The target was a bacterial DUF2794 domain-containing protein. Its binding site lay mainly along one helix and the neighboring strands, where aromatic and aliphatic side chains sat among lysines and other polar residues.

Target sequence: MQEVRGSIPLGSTMVIMKKASFQKIELNKILQLYGFMVSKGIWKDYSISFLKEIAVFSVYTRSSDWALFSIKKSPKHLKTGMLYSVVGMDGRIIKCSNDLNAALRAIKHKQLKIHLI

The starting design was a helical minibinder of 93 residues: MPPFTKKDRKEIKKFAKKMTRIALKVYKRAGVEADKEEMISASKAGVKSYGANKLLEAGVSDDDEEAFQALVDAYGDNASDIVEEAYEEVMAE

This is the structural model for those sequences.
Amino acid sequence: MQEVRGSIPLGSTMVIMKKASFQKIELNKILQLYGFMVSKGIWKDYSISFLKEIAVFSVYTRSSDWALFSIKKSPKHLKTGMLYSVVGMDGRIIKCSNDLNAALRAIKHKQLKIHLI
Amino acid sequence: MPPFTKKDRKEIKKFAKKMTRIALKVYKRAGVEADKEEMISASKAGVKSYGANKLLEAGVSDDDEEAFQALVDAYGDNASDIVEEAYEEVMAE
Repeated sequence: MQEVRGSIPLGSTMVIMKKASFQKIELNKILQLYGFMVSKGIWKDYSISFLKEIAVFSVYTRSSDWALFSIKKSPKHLKTGMLYSVVGMDGRIIKCSNDLNAALRAIKHKQLKIHLI
Repeated sequence: MPPFTKKDRKEIKKFAKKMTRIALKVYKRAGVEADKEEMISASKAGVKSYGANKLLEAGVSDDDEEAFQALVDAYGDNASDIVEEAYEEVMAE
């Protein structure tokens, strides 16, 4: 698991960086889906990372290095309708939307479809 | 809705504590402050998801989405005291 630390890089003066982050309401919505999948025993772990221009929430079925799904928030893509994107384990984009609820529904539908097969 | 048994209450509290700890960790890593009400709301949403799974395991149909959601909401309302107890116990650790 990798975390991006705050605004002070190693060995330099303080650098004020615009970092993508998840707002409180976004985290609450993500945690609702996470709780549902944890209660079913499908998701076992998560990670949250703040990278240069994206924030990423990833979910895992086990202690593998591969996330099952990742929700990426890219504020620079708000104008193109791609604020949120959902990426699957193969790296493909499953859904892009400015509506987080739409992105979360896409994850839920994809996960439950795989589970039923 | 039938009342929760002592066993049900233990299991719900255990899950609610897990959700509270997850929410605290997520908020801390995100640099987001959440007060008690926000934390309880997040944990209650998780407990409602737990309740939905328990209802399905008990054979309750989800074909009528409105009726099923009403049962899930009632489950969460009946668990409110348990969620608050779980929050207070986690915060006292």

The binder's first helix lay against target residues including Leu27, Tyr34, Val38 and Tyr46. The loop after it met target Lys24, and the second helix ran along the target from Lys24 to Lys40. All structures and binding effects described here were computed, not measured. Each mutant was compared with the baseline, meaning the best design up to that point.

R29D, near the end of the first helix, gave a better predicted binder. Arg29 had rested against target Ile48, whereas Asp29 formed a hydrogen bond with target Tyr46. The backbone of binder Val26 also gained a bond to that tyrosine, while several other contacts were rearranged or lost. Better polar anchoring around Tyr46 may explain the gain, and the edit joined the baseline.

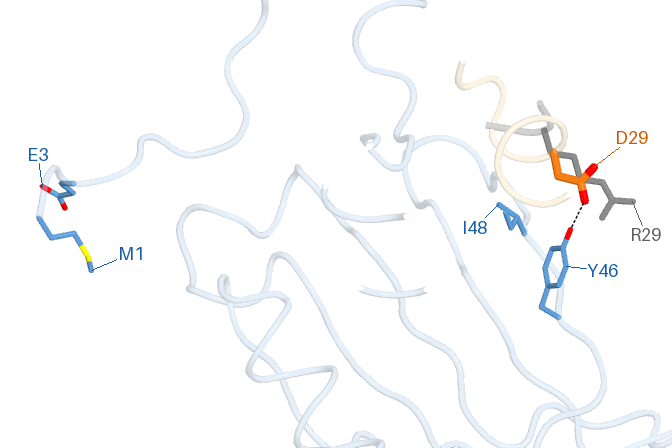
R29D with target Tyr46 and Ile48, showing the old side chain in gray, the new one in orange and target residues in blue. Only one of the repeated predictions is pictured each time, with dashes for its possible hydrogen bonds; a bond that most other predictions lack is treated as absent in the text.

S41E, in the second helix, outperformed the baseline in silico by a wide margin. Ser41 had made no consistent contact with the target, and Glu41 only grazed target Asn28, so the contacts did not explain an effect this large. Glutamate favors helices more than serine does and might also suit this lysine-bearing surface. The edit was carried forward alongside R29D.

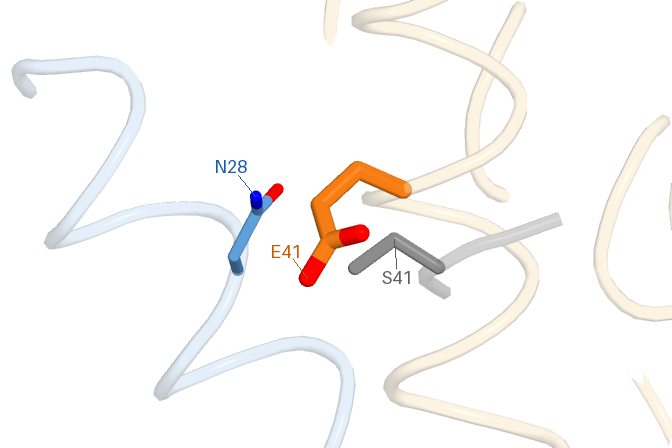
S41E beside target Asn28.

V26W was predicted to weaken binding sharply. From the first helix, Val26 had nestled among target Leu31, Tyr46 and Phe57. Tryptophan kept those partners and also reached target Leu27, Ile30 and Ile48, but binder Lys18 lost touch with target Val38. The large ring probably disturbed the seating of the helix despite touching more of the target, and valine stayed.

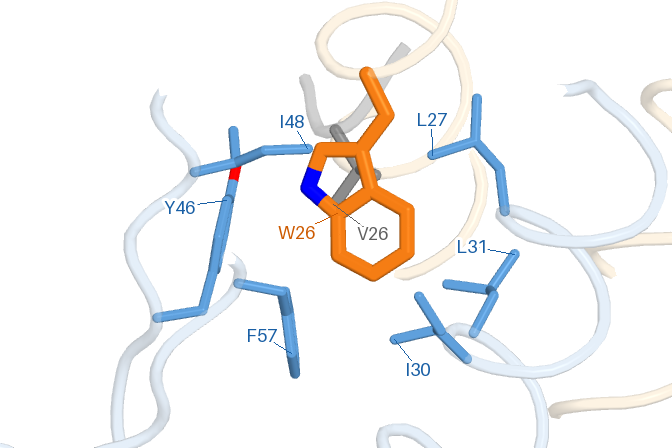
V26W among target Leu27, Ile30, Leu31, Tyr46, Ile48 and Phe57.

Next door, Y27F left predicted binding essentially unchanged. Both rings lay against target Lys24 and Leu27. Removing the hydroxyl cost a hydrogen bond to target Asn28, while phenylalanine picked up target Leu31. Either the bond was worth little or the new nonpolar contact made up for it. The baseline kept tyrosine.

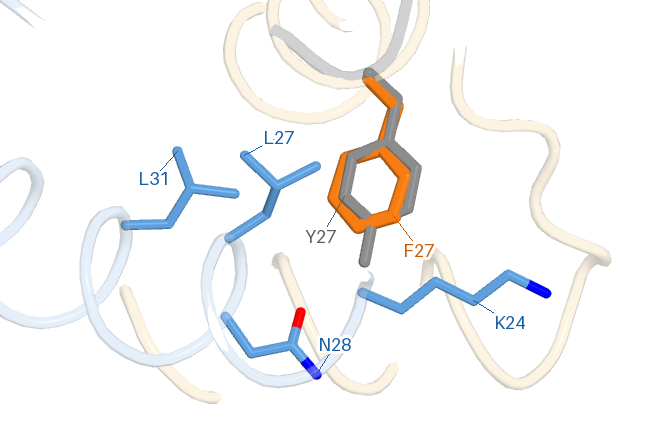
Y27F with target Lys24, Leu27, Asn28 and Leu31.

L56A, late in the second helix, performed on a par with the baseline in silico. Leucine had only brushed target Phe36, and alanine had no lasting target contact. Such a light touch apparently contributed little in this baseline, and the edit was not adopted.

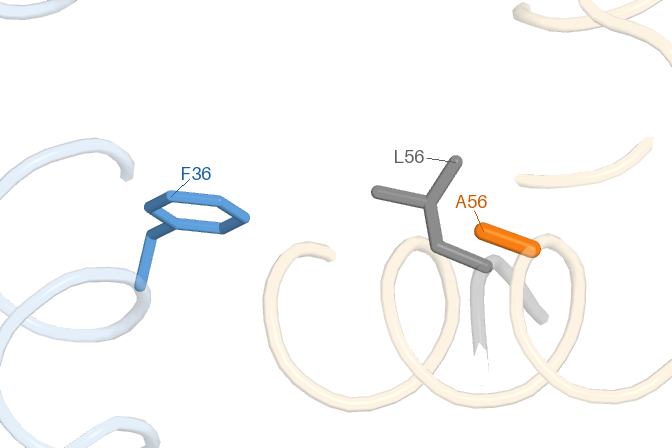
L56A near target Phe36.

I22Y produced a much poorer predicted binder and was dropped. Ile22, in the first helix, had leaned on target Tyr34. Tyrosine kept that contact and added target Tyr46, but binder Lys18 again parted from target Val38. As at position 26, a large aromatic ring seemed to fit less well than a compact, branched side chain.

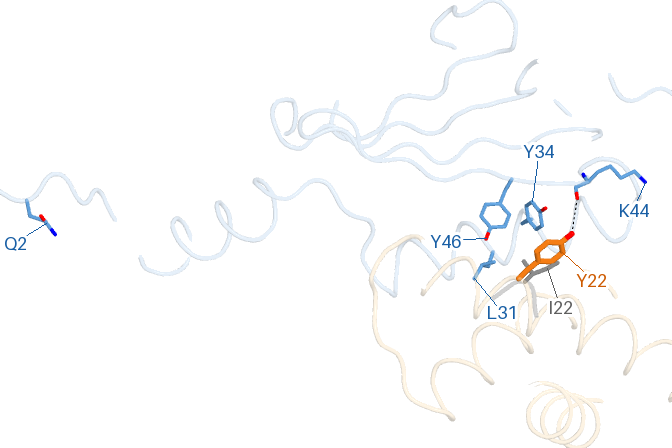
I22Y with target Leu31, Tyr34, Lys44 and Tyr46.

With A42L, in the second helix, predicted binding held about level. Leucine turned alanine's glancing contacts with target Asn28 and Leu31 into fuller ones. Elsewhere, binder Phe15 and Ile22 gained target Val38, while the losses included a hydrogen bond from binder Ser49 to the backbone of target Gln32. These trades may have canceled out, and alanine was retained.

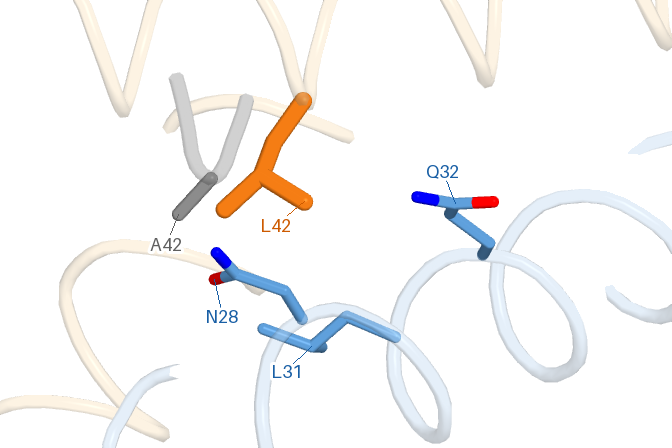
A42L with target Asn28, Leu31 and Gln32.

V32W, in the loop between the first two helices, underperformed in silico. Valine had touched target Lys24 and Leu27. Tryptophan kept the lysine and hydrogen-bonded to the backbone of target Phe22, but gave up the leucine. Binder Lys18 also lost target Val38, and the backbone of binder Val26 lost its bond to target Tyr46, suggesting that bulk in the loop unsettled the adjoining helix. The edit was set aside.

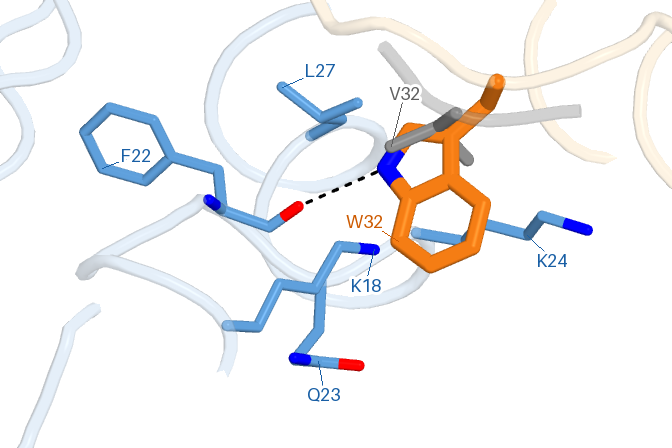
V32W near target Phe22, Gln23, Lys24 and Leu27.

A30L weakened predicted binding substantially. At the end of the first helix, Ala30 had sat against target Leu27, and leucine extended to target Ile48 and Phe50 as well. However, binder Lys18 and Val26 suffered the same losses as with V32W, and binder Val32 came away from target Leu27. A small side chain probably let this end of the helix settle closer, and alanine remained.

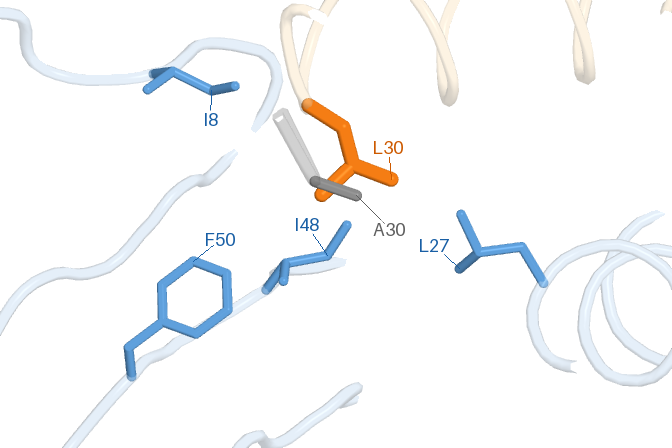
A30L with target Leu27, Ile48 and Phe50.

K25V, also in the first helix, was a far poorer predicted binder. Lys25 had hydrogen-bonded to target Tyr46 through its backbone, whereas valine merely skimmed that residue. The neighboring backbone bond from binder Val26 disappeared too, as did the contact between binder Ala30 and target Leu27. Valine branches close to the backbone and is less comfortable in a helix, which may have upset the local geometry. Lysine was kept.

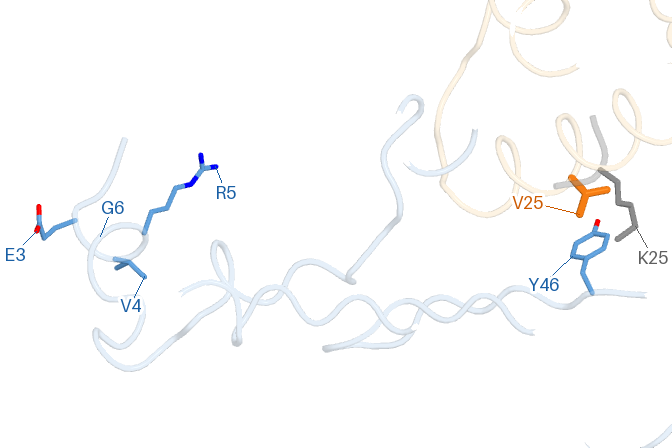
K25V with target Glu3, Val4, Arg5, Gly6 and Tyr46.

S49G, in the second helix, was predicted to strengthen binding greatly. Serine had contacted target Gln32, Gly35 and Phe36 and hydrogen-bonded to the Gln32 backbone. Glycine touched these residues and target Ser39 only lightly, yet new contacts appeared elsewhere. Binder Phe15 reached target Val38, binder Lys48 met target Gln32, and binder Gln69 formed a hydrogen bond with that same glutamine. Although glycine usually destabilizes a helix, removing the side chain here plausibly let the two proteins draw closer. The edit entered the baseline with R29D and S41E.

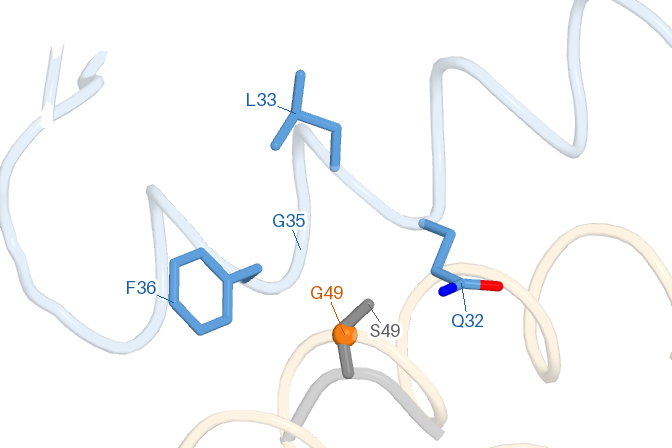
S49G opposite target Gln32, Leu33, Gly35 and Phe36.

E38R, a charge reversal early in the second helix, underperformed this baseline in silico. Glu38 had formed a salt bridge with target Lys24, but arginine found no stable partner. The binder shifted, with its Lys18 now engaging target Lys44 and Asp45 instead of Val38, and its Met19 leaving target Gly35. Repulsion between the arginine and target Lys24 was a plausible cause, and the edit was discarded.

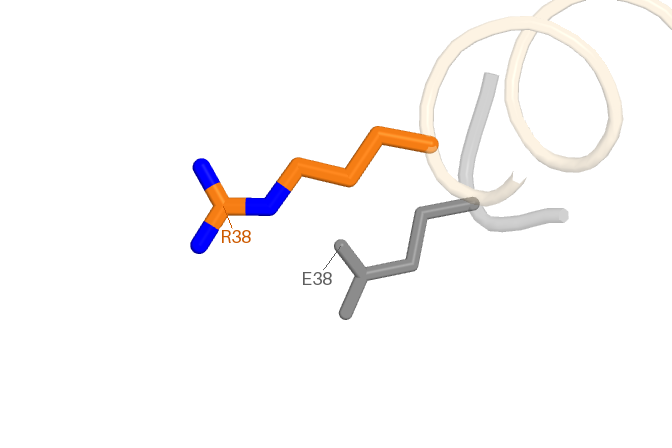
E38R, with the old binder laid onto the new pose and no target residue close enough to be drawn.

K18Y made no appreciable difference to predicted binding. From the first helix, lysine and tyrosine each rested on target Val38, which suggested that either lysine's hydrocarbon stem or an aromatic ring could supply the nonpolar surface. The baseline stayed as it was.

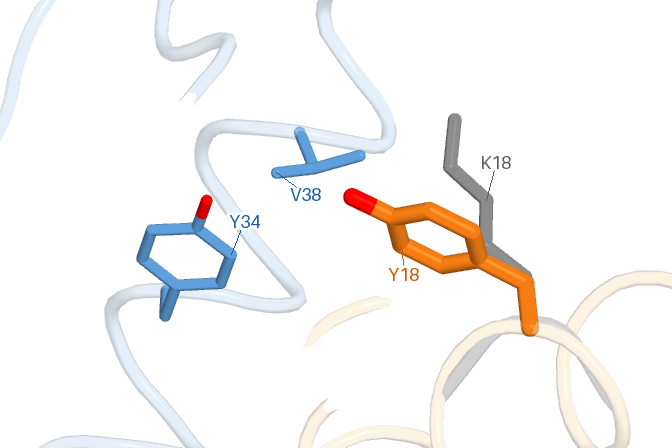
K18Y with target Tyr34 and Val38.

E38Q roughly matched the baseline in silico. Glutamine stayed against target Lys24 without the salt bridge, and binder Asp29 lost a contact it had by then made with target Ile48. Read alongside E38R, this implied that the negative charge was dispensable, and that arginine's positive charge or greater length had been the trouble. Glutamate was retained.

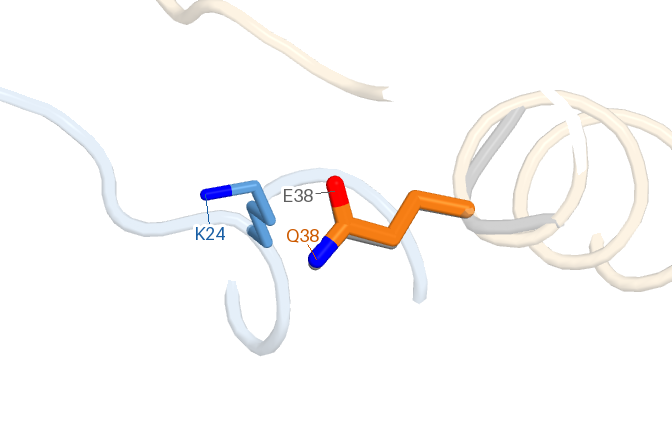
E38Q beside target Lys24.

F15L was neither a better nor a poorer predicted binder. Phe15, in the first helix, had spread across target Gly35, Val38 and Ser39, while leucine made no persistent contact. The contacts did not explain why this loss was tolerated, and the edit was not carried forward.

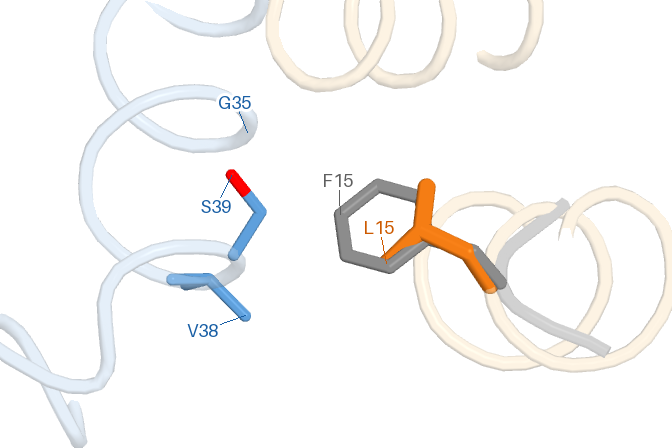
F15L with target Gly35, Val38 and Ser39.

G49A underperformed heavily in silico. The added methyl group pressed against target Gln32, Gly35 and Phe36, which glycine had only grazed. Across the interface, binder Phe15, Val26 and Asp29 lost their contacts with target Val38, Phe57 and Ile48, respectively. With both serine and alanine ranking far below glycine, even a small side chain here appeared to act as a wedge between the helices. Glycine stayed.

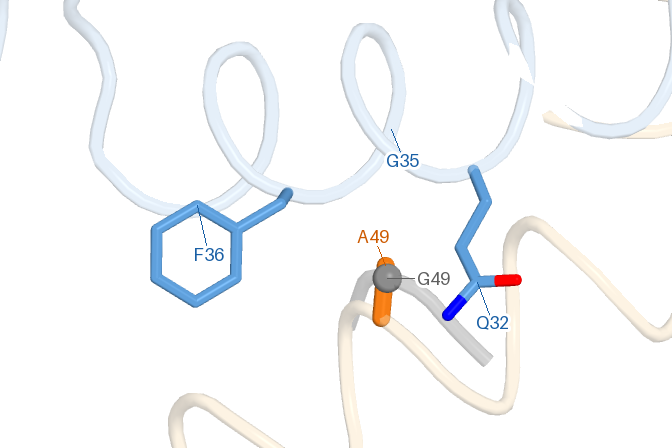
G49A opposite target Gln32, Gly35 and Phe36.

N53Y, a helical turn farther on, had a neutral effect on predicted binding. Asparagine had touched target Phe36 and Lys40 and hydrogen-bonded to target Ser39. Tyrosine lay against the same residues without that bond, and binder Tyr50 lost contact with target Ser39. The ring's broader surface may have offset those losses, but the baseline kept asparagine.

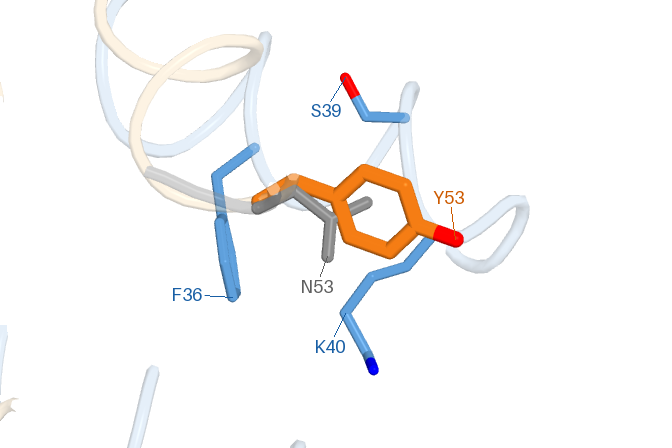
N53Y with target Phe36, Ser39 and Lys40.

Q69D, in the third helix, was about even with the baseline in silico and was not adopted. The shorter aspartate lost glutamine's hydrogen bond to target Gln32 and made no regular contact in its place. That bond had appeared with S49G, so it was probably not the main source of that edit's benefit.

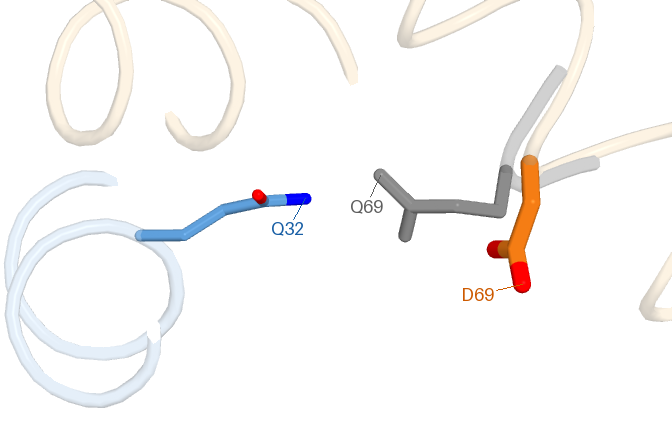
Q69D near target Gln32.

The best design overall was R29D/S41E/S49G, a far better predicted binder than the start, with a confidently modelled interface. Its sequence was: MPPFTKKDRKEIKKFAKKMTRIALKVYKDAGVEADKEEMIEASKAGVKGYGANKLLEAGVSDDDEEAFQALVDAYGDNASDIVEEAYEEVMAE

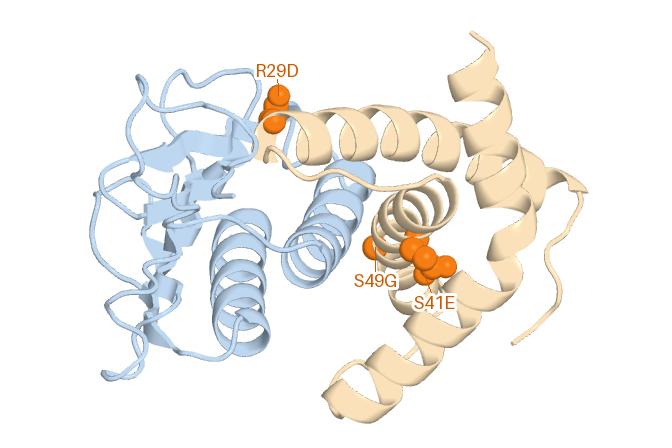
The whole final complex, with the target in pale blue, the binder in pale orange and the side chains changed by R29D/S41E/S49G as orange spheres.

For this target, the predictions favored a close fit over added bulk. The clearest preference was for glycine at binder position 49, opposite target Gln32, Gly35 and Phe36. Compact nonpolar side chains carried the first helix and loop, with binder Ile22 against target Tyr34, binder Val26 among target Leu31, Tyr46 and Phe57, and binder Ala30 and Val32 against target Leu27. The favored polar features were binder Glu41 and the hydrogen bonds to target Tyr46 from binder Asp29 and the backbone of binder Lys25 and Val26.

Binder positions 15, 18, 27, 42, 53, 56 and 69 each tolerated the one substitution tried, and position 38 accepted glutamate or glutamine beside target Lys24. The predictions argued against large aromatics at binder positions 22, 26 and 32, leucine at 30, valine at 25, arginine at 29 or 38, and even a side chain as small as alanine's at 49.